# Nanobody variants against a Bacteroidota DUF4286 domain-containing protein

Target, the DUF4286 domain-containing protein: MAKIVYNVTILIENDVREEWLNWMNEHHVPDVMATGCFTESKVMKVLVDDPQAIATTYACHYVANSMGDYQSYVDNHAEKLRKEAVDRYGNKMNAFRTLLEVVE

Starting nanobody, numbered sequentially rather than by an antibody scheme: QVQLVESGGGVVQPGRSLRLSCAASGFSIALNNIGWYRQAPGKQRELVASINPALNTINYADSVKGRFTISRDNSKNTMYLQMNSLKPEDTAVYYCAKYDIDFDDETEYWGQGTQVTVSS

Folding the sequences together gives this model.
């Protein structure tokens, strides 16, 4: 079946951005990958032209081999992992989620 | 805890201007999808202008392009709608709104609205 990309778009206020990025790399992304639901991950900065920005936007892609693997993540892991981020960063972070199907 | 309070509505003649304000609390307008909607009597609520904070892009309804400008002051956590060249068809209750849109969780918050009446 087609691979699924779970895209998380994250806005993070600049005053916590470096600490958040370190937490993402050292803890959160590894924890998501440890669920076994995804085979790849990539954290990318979204390039926008806004010199007045107080926040930076990132795209975090997780690749699942199937919709079933993604659904397992949602059913068994997503709530806890989302809560950990919300508890840590509160109103200084927000996230938006979309699903992409790989077309070849 | 999320609150949105609109102000700045009133009665004006066609061709004049108004500026609406939306004071937000309980969330950061810099990090959230936020915008202006309006509802004329007997009609469905429609989008007027919105900001996508992730892409820093602005969307306007065709009927207001070139006349209305959405903006925000992040230090005051306040969004604005500058309405120029007002027409009678702009008469409506104007709302500011916040939308949280996730794949499996959609939440929307609305203000109480402010009346704008454009009449000769």
């Amino acid at each position: 079946m087609a691979k699924i990309v779970y895209n998380v778009t994250i806005l993070i206020e600049n005053d916590v951005r470096e600490e958040w990025l370190n937490w993402m790399n050292e803890h959160h992304v590894p924890d998501v990958m440890a669920t076994g639901c995804f085979t790849e991950s990539k954290v990318m900065k979204v390039l926008v032209d806004d010199p007045q920005a107080i926040a930076t936007t990132y795209a975090c892609h997780y690749v699942a081999n199937s919709m079933g693997d993604y659904q397992s993540y949602v059913d068994n892991h997503a709530e806890k992992l989302r809560k950990e981020a919300v508890d840590r960063y509160g109103n200084k972070m927000n996230a938006f989620r979309t699903l992409l199907e790989v077309v070849e | 805890q999320v609150q949105l309070v609109e102000s700045g509505g009133g009665v004006v003649q066609p061709g004049r201007s108004l500026r609406l304000s939306c004071a937000a609390s309980g969330f950061s307008i810099a990090l959230n999808n936020i915008g202006w909607y309006r509802q004329a009597p007997g009609k469905q609520r429609e989008l007027v202008a919105s900001i996508n904070p992730a892409l820093n892009t602005i969307n306007y309804a065709d009927s207001v392009k070139g006349r209305f400008t959405i903006s925000r002051d992040n230090s005051k956590n306040t969004m604005y709608l500058q309405m120029n060249s007002l027409k009678p068809e702009d008469t409506a209750v104007y709302y500011c709104a916040k939308y949280d849109i996730d794949f499996d969780d959609e939440t929307e918050y609305w203000g109480q609205g402010t009346q704008v009446t454009v009449s000769s």

All structures and outcomes here were computed, and none has been tested experimentally.

## L31->G

The CDR1 swap L31->G made predicted affinity fall sharply. The starting leucine lay against target L11, E13, K92 and M93 and made a backbone hydrogen bond to N94. With glycine, the model could not place the nanobody reliably, suggesting that the leucine side chain anchored the loop.

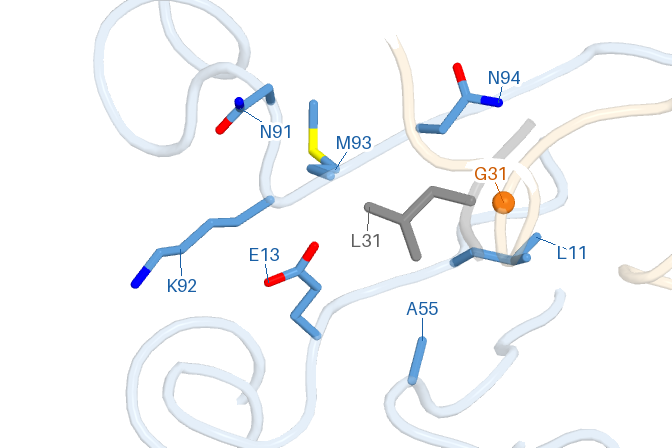
L31->G near target L11, E13, K92 and M93, with the old side chain gray, the new residue orange and the target's residues blue. Dashes in these pictures mark polar contacts in a single prediction; the discussion ignores those that don't recur across predictions.

## L31->G, D100->G and F103->L

Combining L31->G with the CDR3 swaps D100->G and F103->L was predicted to impair binding severely. Binder D100 had grazed target N94, and F103 had rested on target L99. No dependable pose emerged. Since L31->G did that alone, this mutant said little about the other swaps.

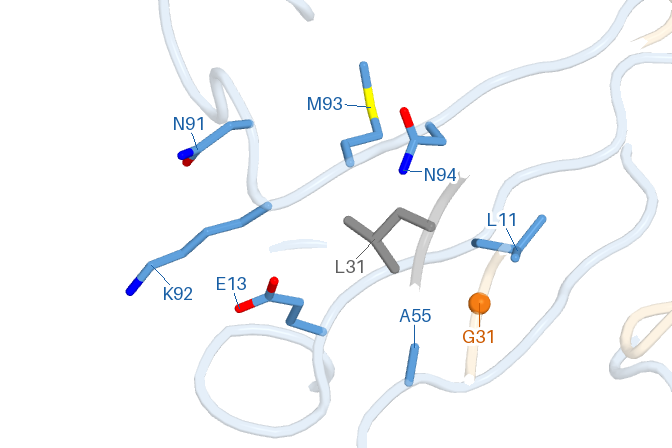
The L31->G swap of this mutant, among target L11, E13, K92, M93 and N94.

## L31->Y

The L31->Y mutant was predicted to bind far worse than the start. Tyrosine offered plenty of surface for target L11 and M93, yet the binding pose became uncertain. Its broad, rigid ring probably did not fit where leucine had.

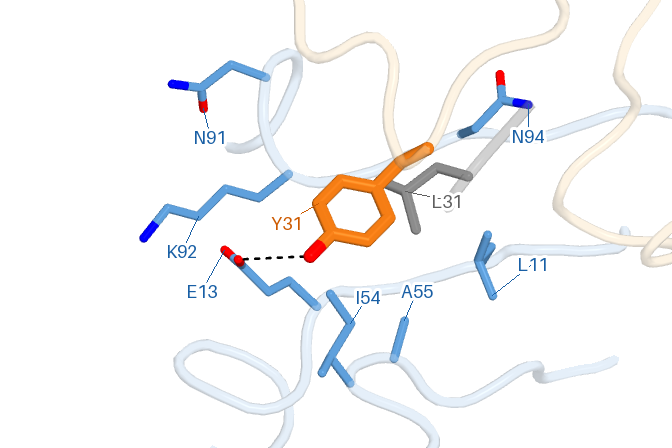
L31->Y beside target L11, E13, K92 and N94.

## L31->W

L31->W was also predicted to be strongly deleterious, leaving the start as the incumbent. Again the model found no convincing pose. Hydrophobicity alone apparently did not satisfy the patch around target L11, and tryptophan was probably too large.

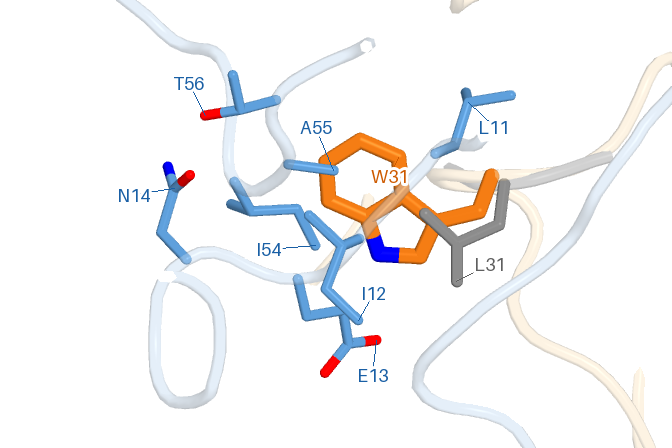
L31->W laid onto the starting pose, near target L11, E13, I54 and A55.

## D104->G

Predicted affinity rose with D104->G in CDR3, and this mutant became the incumbent. The aspartate's salt bridge to target R82 disappeared, and glycine made no lasting contact. However, binder F103 gained packing against target Y6 and R97, and binder A54 against target F96. A more flexible loop, released from R82, may have settled better against the target's strand.

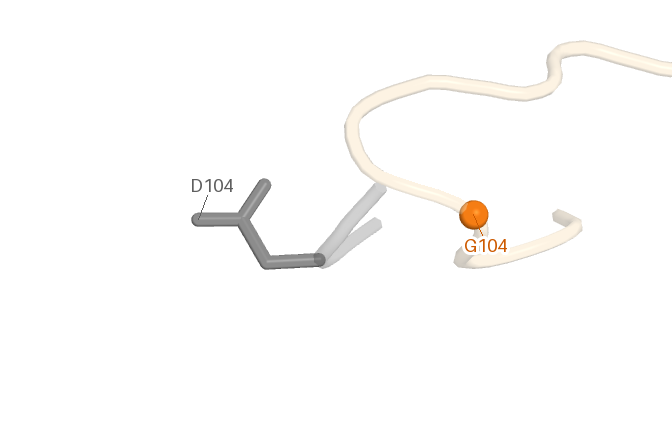
D104->G with the old binder laid onto the new pose and no target residue near enough to draw.

## N32->Y, D102->M and F103->Y

A mutant carrying N32->Y in CDR1 with D102->M and F103->Y in CDR3 was predicted to bind worse. Y32 leaned on target N94 where asparagine had hydrogen-bonded. M102 lay against target F96, giving up aspartate's salt bridge and hydrogen bond to R97. Y103 lost phenylalanine's packing on target Y6, R97 and L99 and its backbone bond to R97. A new salt bridge from framework R72 to target D50 evidently did not compensate, though no single swap could be blamed.

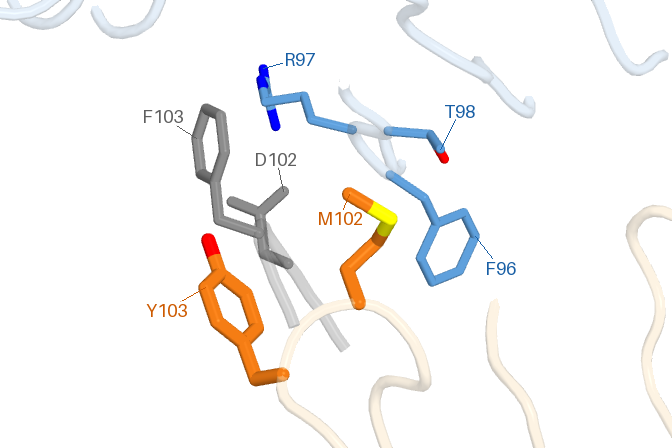
F103->Y and D102->M near target F96, R97 and T98, with the old binder laid onto the new pose.

## S28->F

S28->F in CDR1 made the nanobody less likely to bind, by the model. Serine had only brushed target E13 and N91, whereas phenylalanine pressed against them. Covering these polar side chains with a nonpolar ring may have cost more in lost hydration than the packing returned.

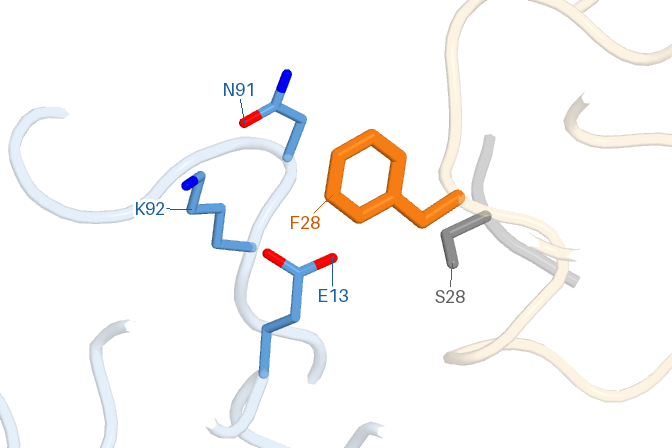
S28->F next to target E13, N91 and K92.

## D102->L

With D102->L, predicted affinity fell steeply. Aspartate had paired with the charge of target R97 and hydrogen-bonded to its backbone. Leucine's side chain could do neither and merely skimmed target F96. Packing also vanished between binder A54 and target F96, binder N74 and target I54, and binder F103 and target Y6, suggesting that D102 helped seat the whole interface.

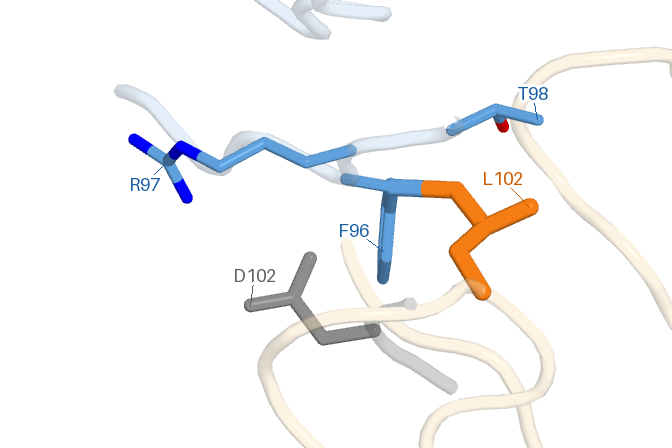
D102->L alongside target F96, R97 and T98.

## Y99->I

The CDR3 swap Y99->I was predicted to improve binding and joined D104->G in the incumbent. Neither residue touched the target consistently, so the contacts did not explain the gain. An effect on the loop's own shape was one possibility.

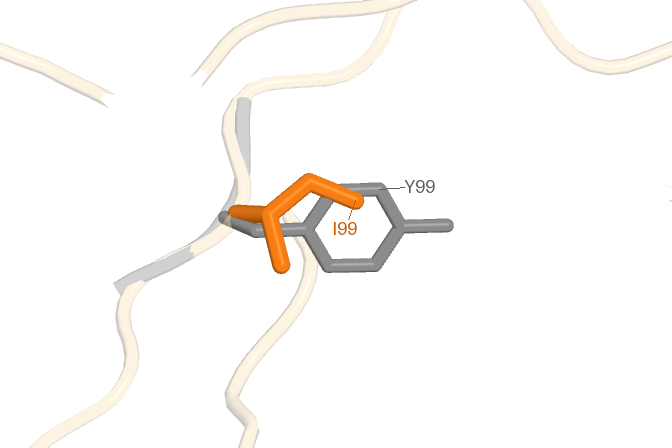
Y99->I, with no target residue close enough to show.

## A30->G, L31->D and D102->F

Together, A30->G, L31->D and D102->F were predicted to be highly deleterious. No reliable pose remained. The swaps removed the methyl group resting on target I54, put a charge where leucine had met target L11 and E13, and took away the acid paired with target R97. Earlier results made binder positions 31 and 102 both plausible culprits.

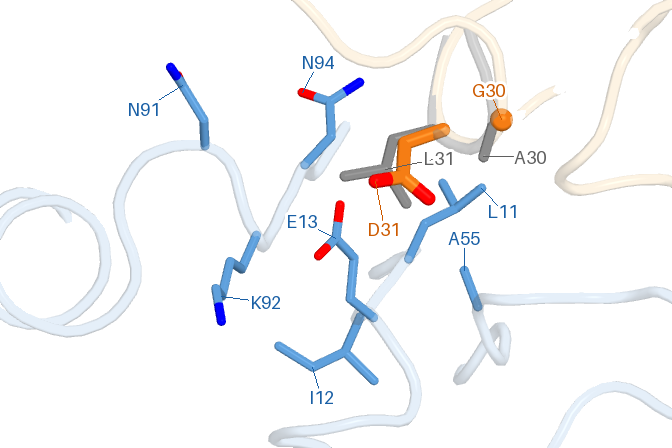
L31->D and A30->G laid onto the incumbent's pose, near target L11, E13, K92 and N94.

## N56->G, F103->L and E108->F

The mutant with N56->G in CDR2 plus F103->L and E108->F in CDR3 was predicted to bind better, and all three swaps were carried forward. N56 had contacted target D50 and hydrogen-bonded to the backbone of D49, while glycine just grazed V48. L103 kept the backbone bond and packing with target R97 but traded Y6 and L99 for T98. Binder D102 also gained packing against R97. Position 108 had no persistent contact before or after. Which swap helped remained unresolved.

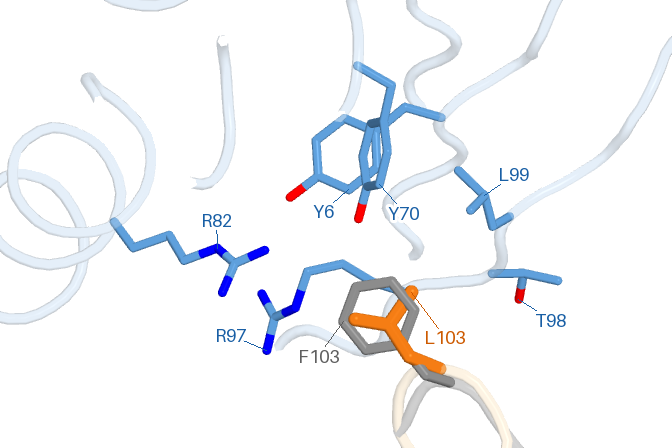
F103->L among target Y6, R97, T98 and L99.

## P53->F

Predicted affinity dropped heavily with P53->F in CDR2. Proline had sat against target L11, but the larger ring made only glancing contact with L11 and T57, and neighbouring binder A54 lost its own packing on L11. The bulk probably pushed the loop away from the sheet.

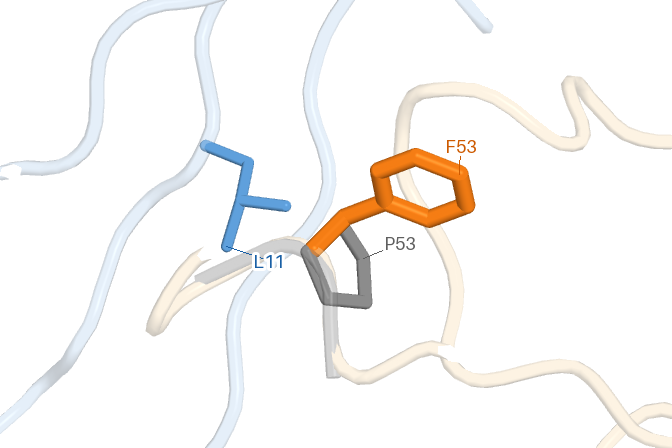
P53->F beside target L11.

## A30->L, G56->V and D102->T

By the model, A30->L, G56->V and D102->T together made binding much less likely. L30 reached target E13 as well as I54, and V56 rested on target V48. T102, however, lost the salt bridge and hydrogen bond to target R97 and scarcely touched it. That loss echoed D102->L, although the added bulk elsewhere may also have hurt.

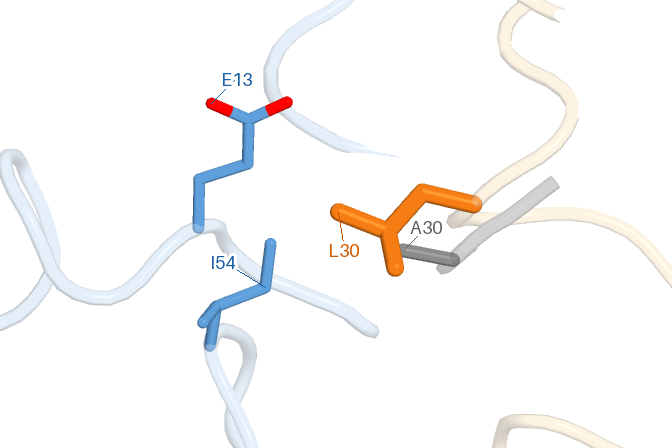
A30->L near target E13 and I54.

## G26->R

G26->R in CDR1 was predicted to be neutral and was not kept. Glycine had lightly touched target N91, and arginine found no stable partner. Binder A54 and D102 picked up packing on target F96 without a net benefit.

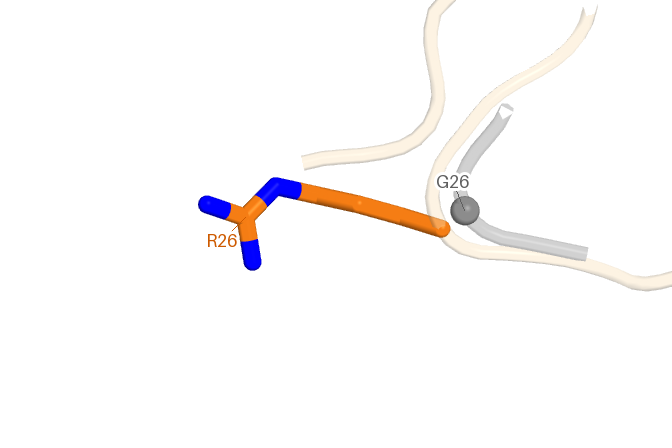
G26->R, with no target residue within drawing range.

## L103->E

The swap L103->E was predicted to impair binding. Glutamate kept the backbone bond and packing with target R97 and added a salt bridge to R82, but lost the packing on T98. Nonpolar contact seemed more valuable here, and as with binder D104, the version paired with target R82 was the less favored one.

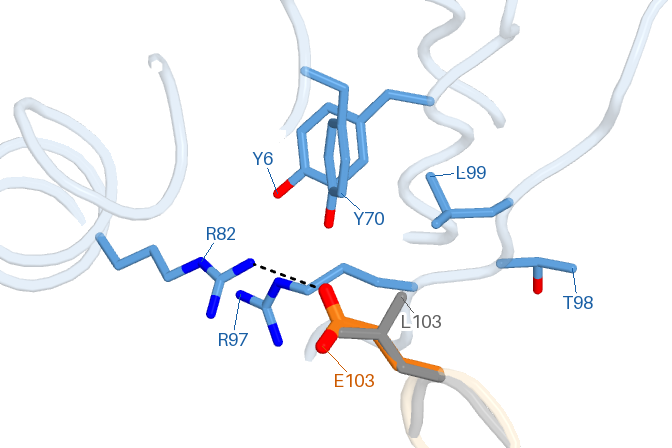
L103->E surrounded by target R82, R97, T98 and L99.

## P53->S

Predicted affinity hardly moved with P53->S, so the incumbent stayed. Serine only brushed target L11 and T57, much as phenylalanine had. Proline's packing therefore looked dispensable, which pointed to size as the problem with P53->F.

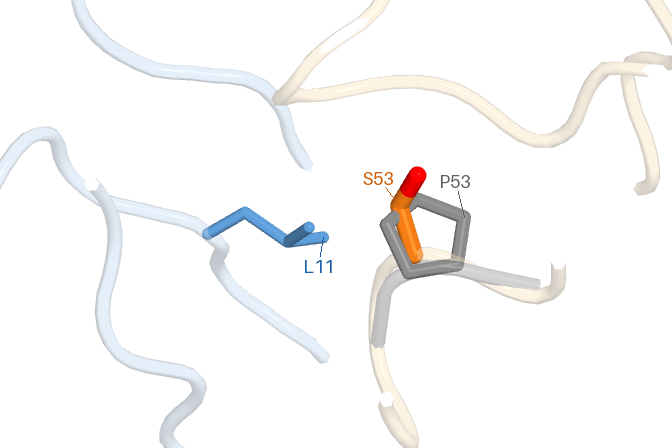
P53->S next to target L11.

## L31->I

The L31->I mutant was predicted to bind about as well as the incumbent, which kept its leucine. Isoleucine retained packing with target L11, K92 and M93 and the backbone bond to N94, while packing against N94 in place of E13. Binder S28 gained a hydrogen bond to target E13, and binder A54 met target F96. The site appeared to accept a medium-sized aliphatic side chain with either branching pattern.

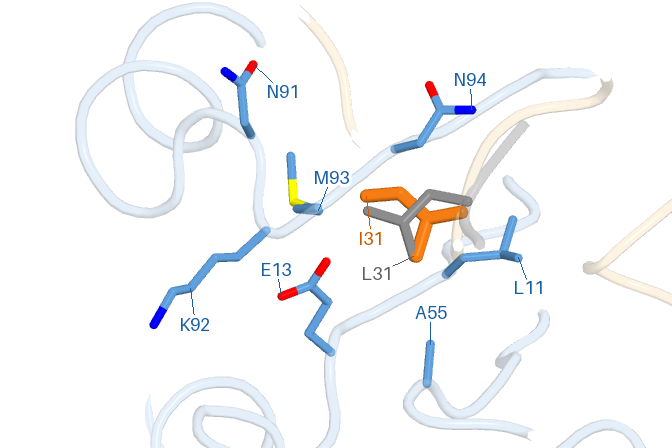
L31->I among target L11, E13, K92, M93 and N94.

## G56->W

G56->W lowered predicted affinity. Tryptophan lay against target V48 and D50, where glycine had hardly reached V48. The ring may have crowded this target loop or shielded D50 from water, or CDR2 may have needed glycine's flexibility.

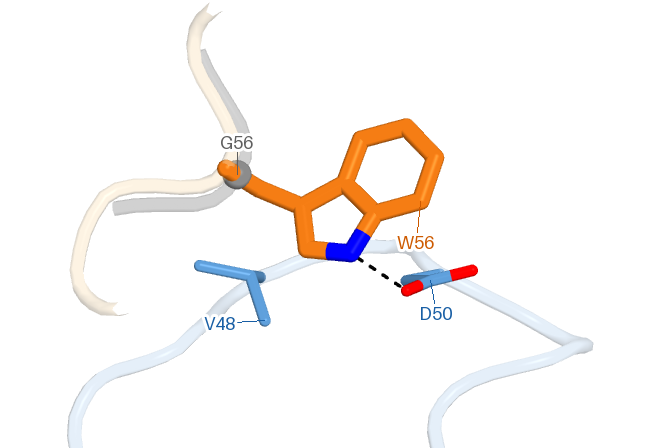
G56->W beside target V48 and D50.

## A30->I, I101->M and L103->I

The combination of A30->I, I101->M and L103->I was predicted to bind far worse. The contacts gave no explanation: I30 still met target I54, M101 in CDR3 still skimmed target F96, and I103 kept leucine's interactions with target R97 and T98. Branching close to the backbone at 30 or 103 might have strained the loops, but no swap was tested alone.

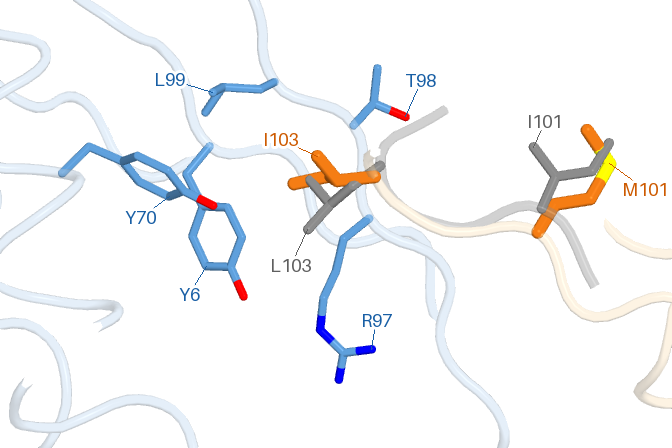
L103->I and I101->M near target Y6, R97, T98 and L99.

## What this target wants from a binder

The best design carried N56->G, Y99->I, F103->L, D104->G and E108->F, and was predicted to bind far better than the start, with a confidently modelled interface.

Final sequence: QVQLVESGGGVVQPGRSLRLSCAASGFSIALNNIGWYRQAPGKQRELVASINPALGTINYADSVKGRFTISRDNSKNTMYLQMNSLKPEDTAVYYCAKIDIDLGDETFYWGQGTQVTVSS

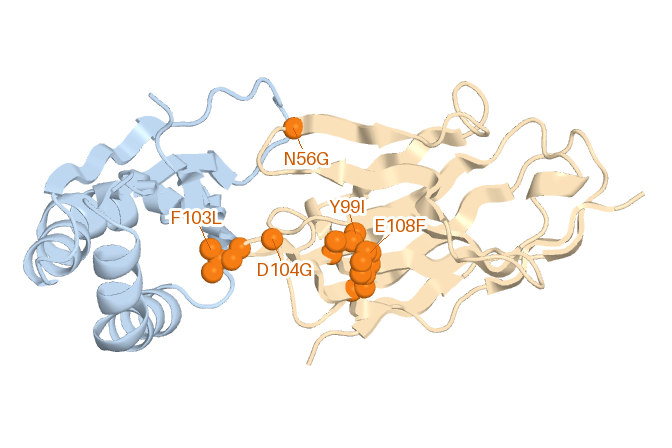
The final complex, with the target pale blue, the binder pale orange and side chains that differ from the start as orange spheres.

The predictions favored two main anchors. One was leucine or isoleucine at binder position 31, set against target L11, K92 and M93 with a backbone bond to N94. The other was aspartate at binder position 102, engaging both the charge and the backbone of target R97. Beside it, binder L103 bonded backbone to backbone with R97 and lay against T98.

Around these anchors, binder N32 hydrogen-bonded to target N94, binder A30 and N74 met target I54, and framework R72 paired with target D50. In CDR2, P53 and A54 covered target L11, with A54 also making a backbone bond to target T57. The model favored compact residues in this loop: proline or serine at 53, and glycine over tryptophan at 56. It also preferred G104 and I99 in CDR3, although neither held on to the target.

The predictions argued against glycine or aromatics at binder position 31, losing the acid at 102, glutamate at 103, and large rings at 28, 53 or 56. Replacing A30 fared poorly too, but only in combinations. Extra packing or a salt bridge to target R82 was not in itself a sign of better predicted binding.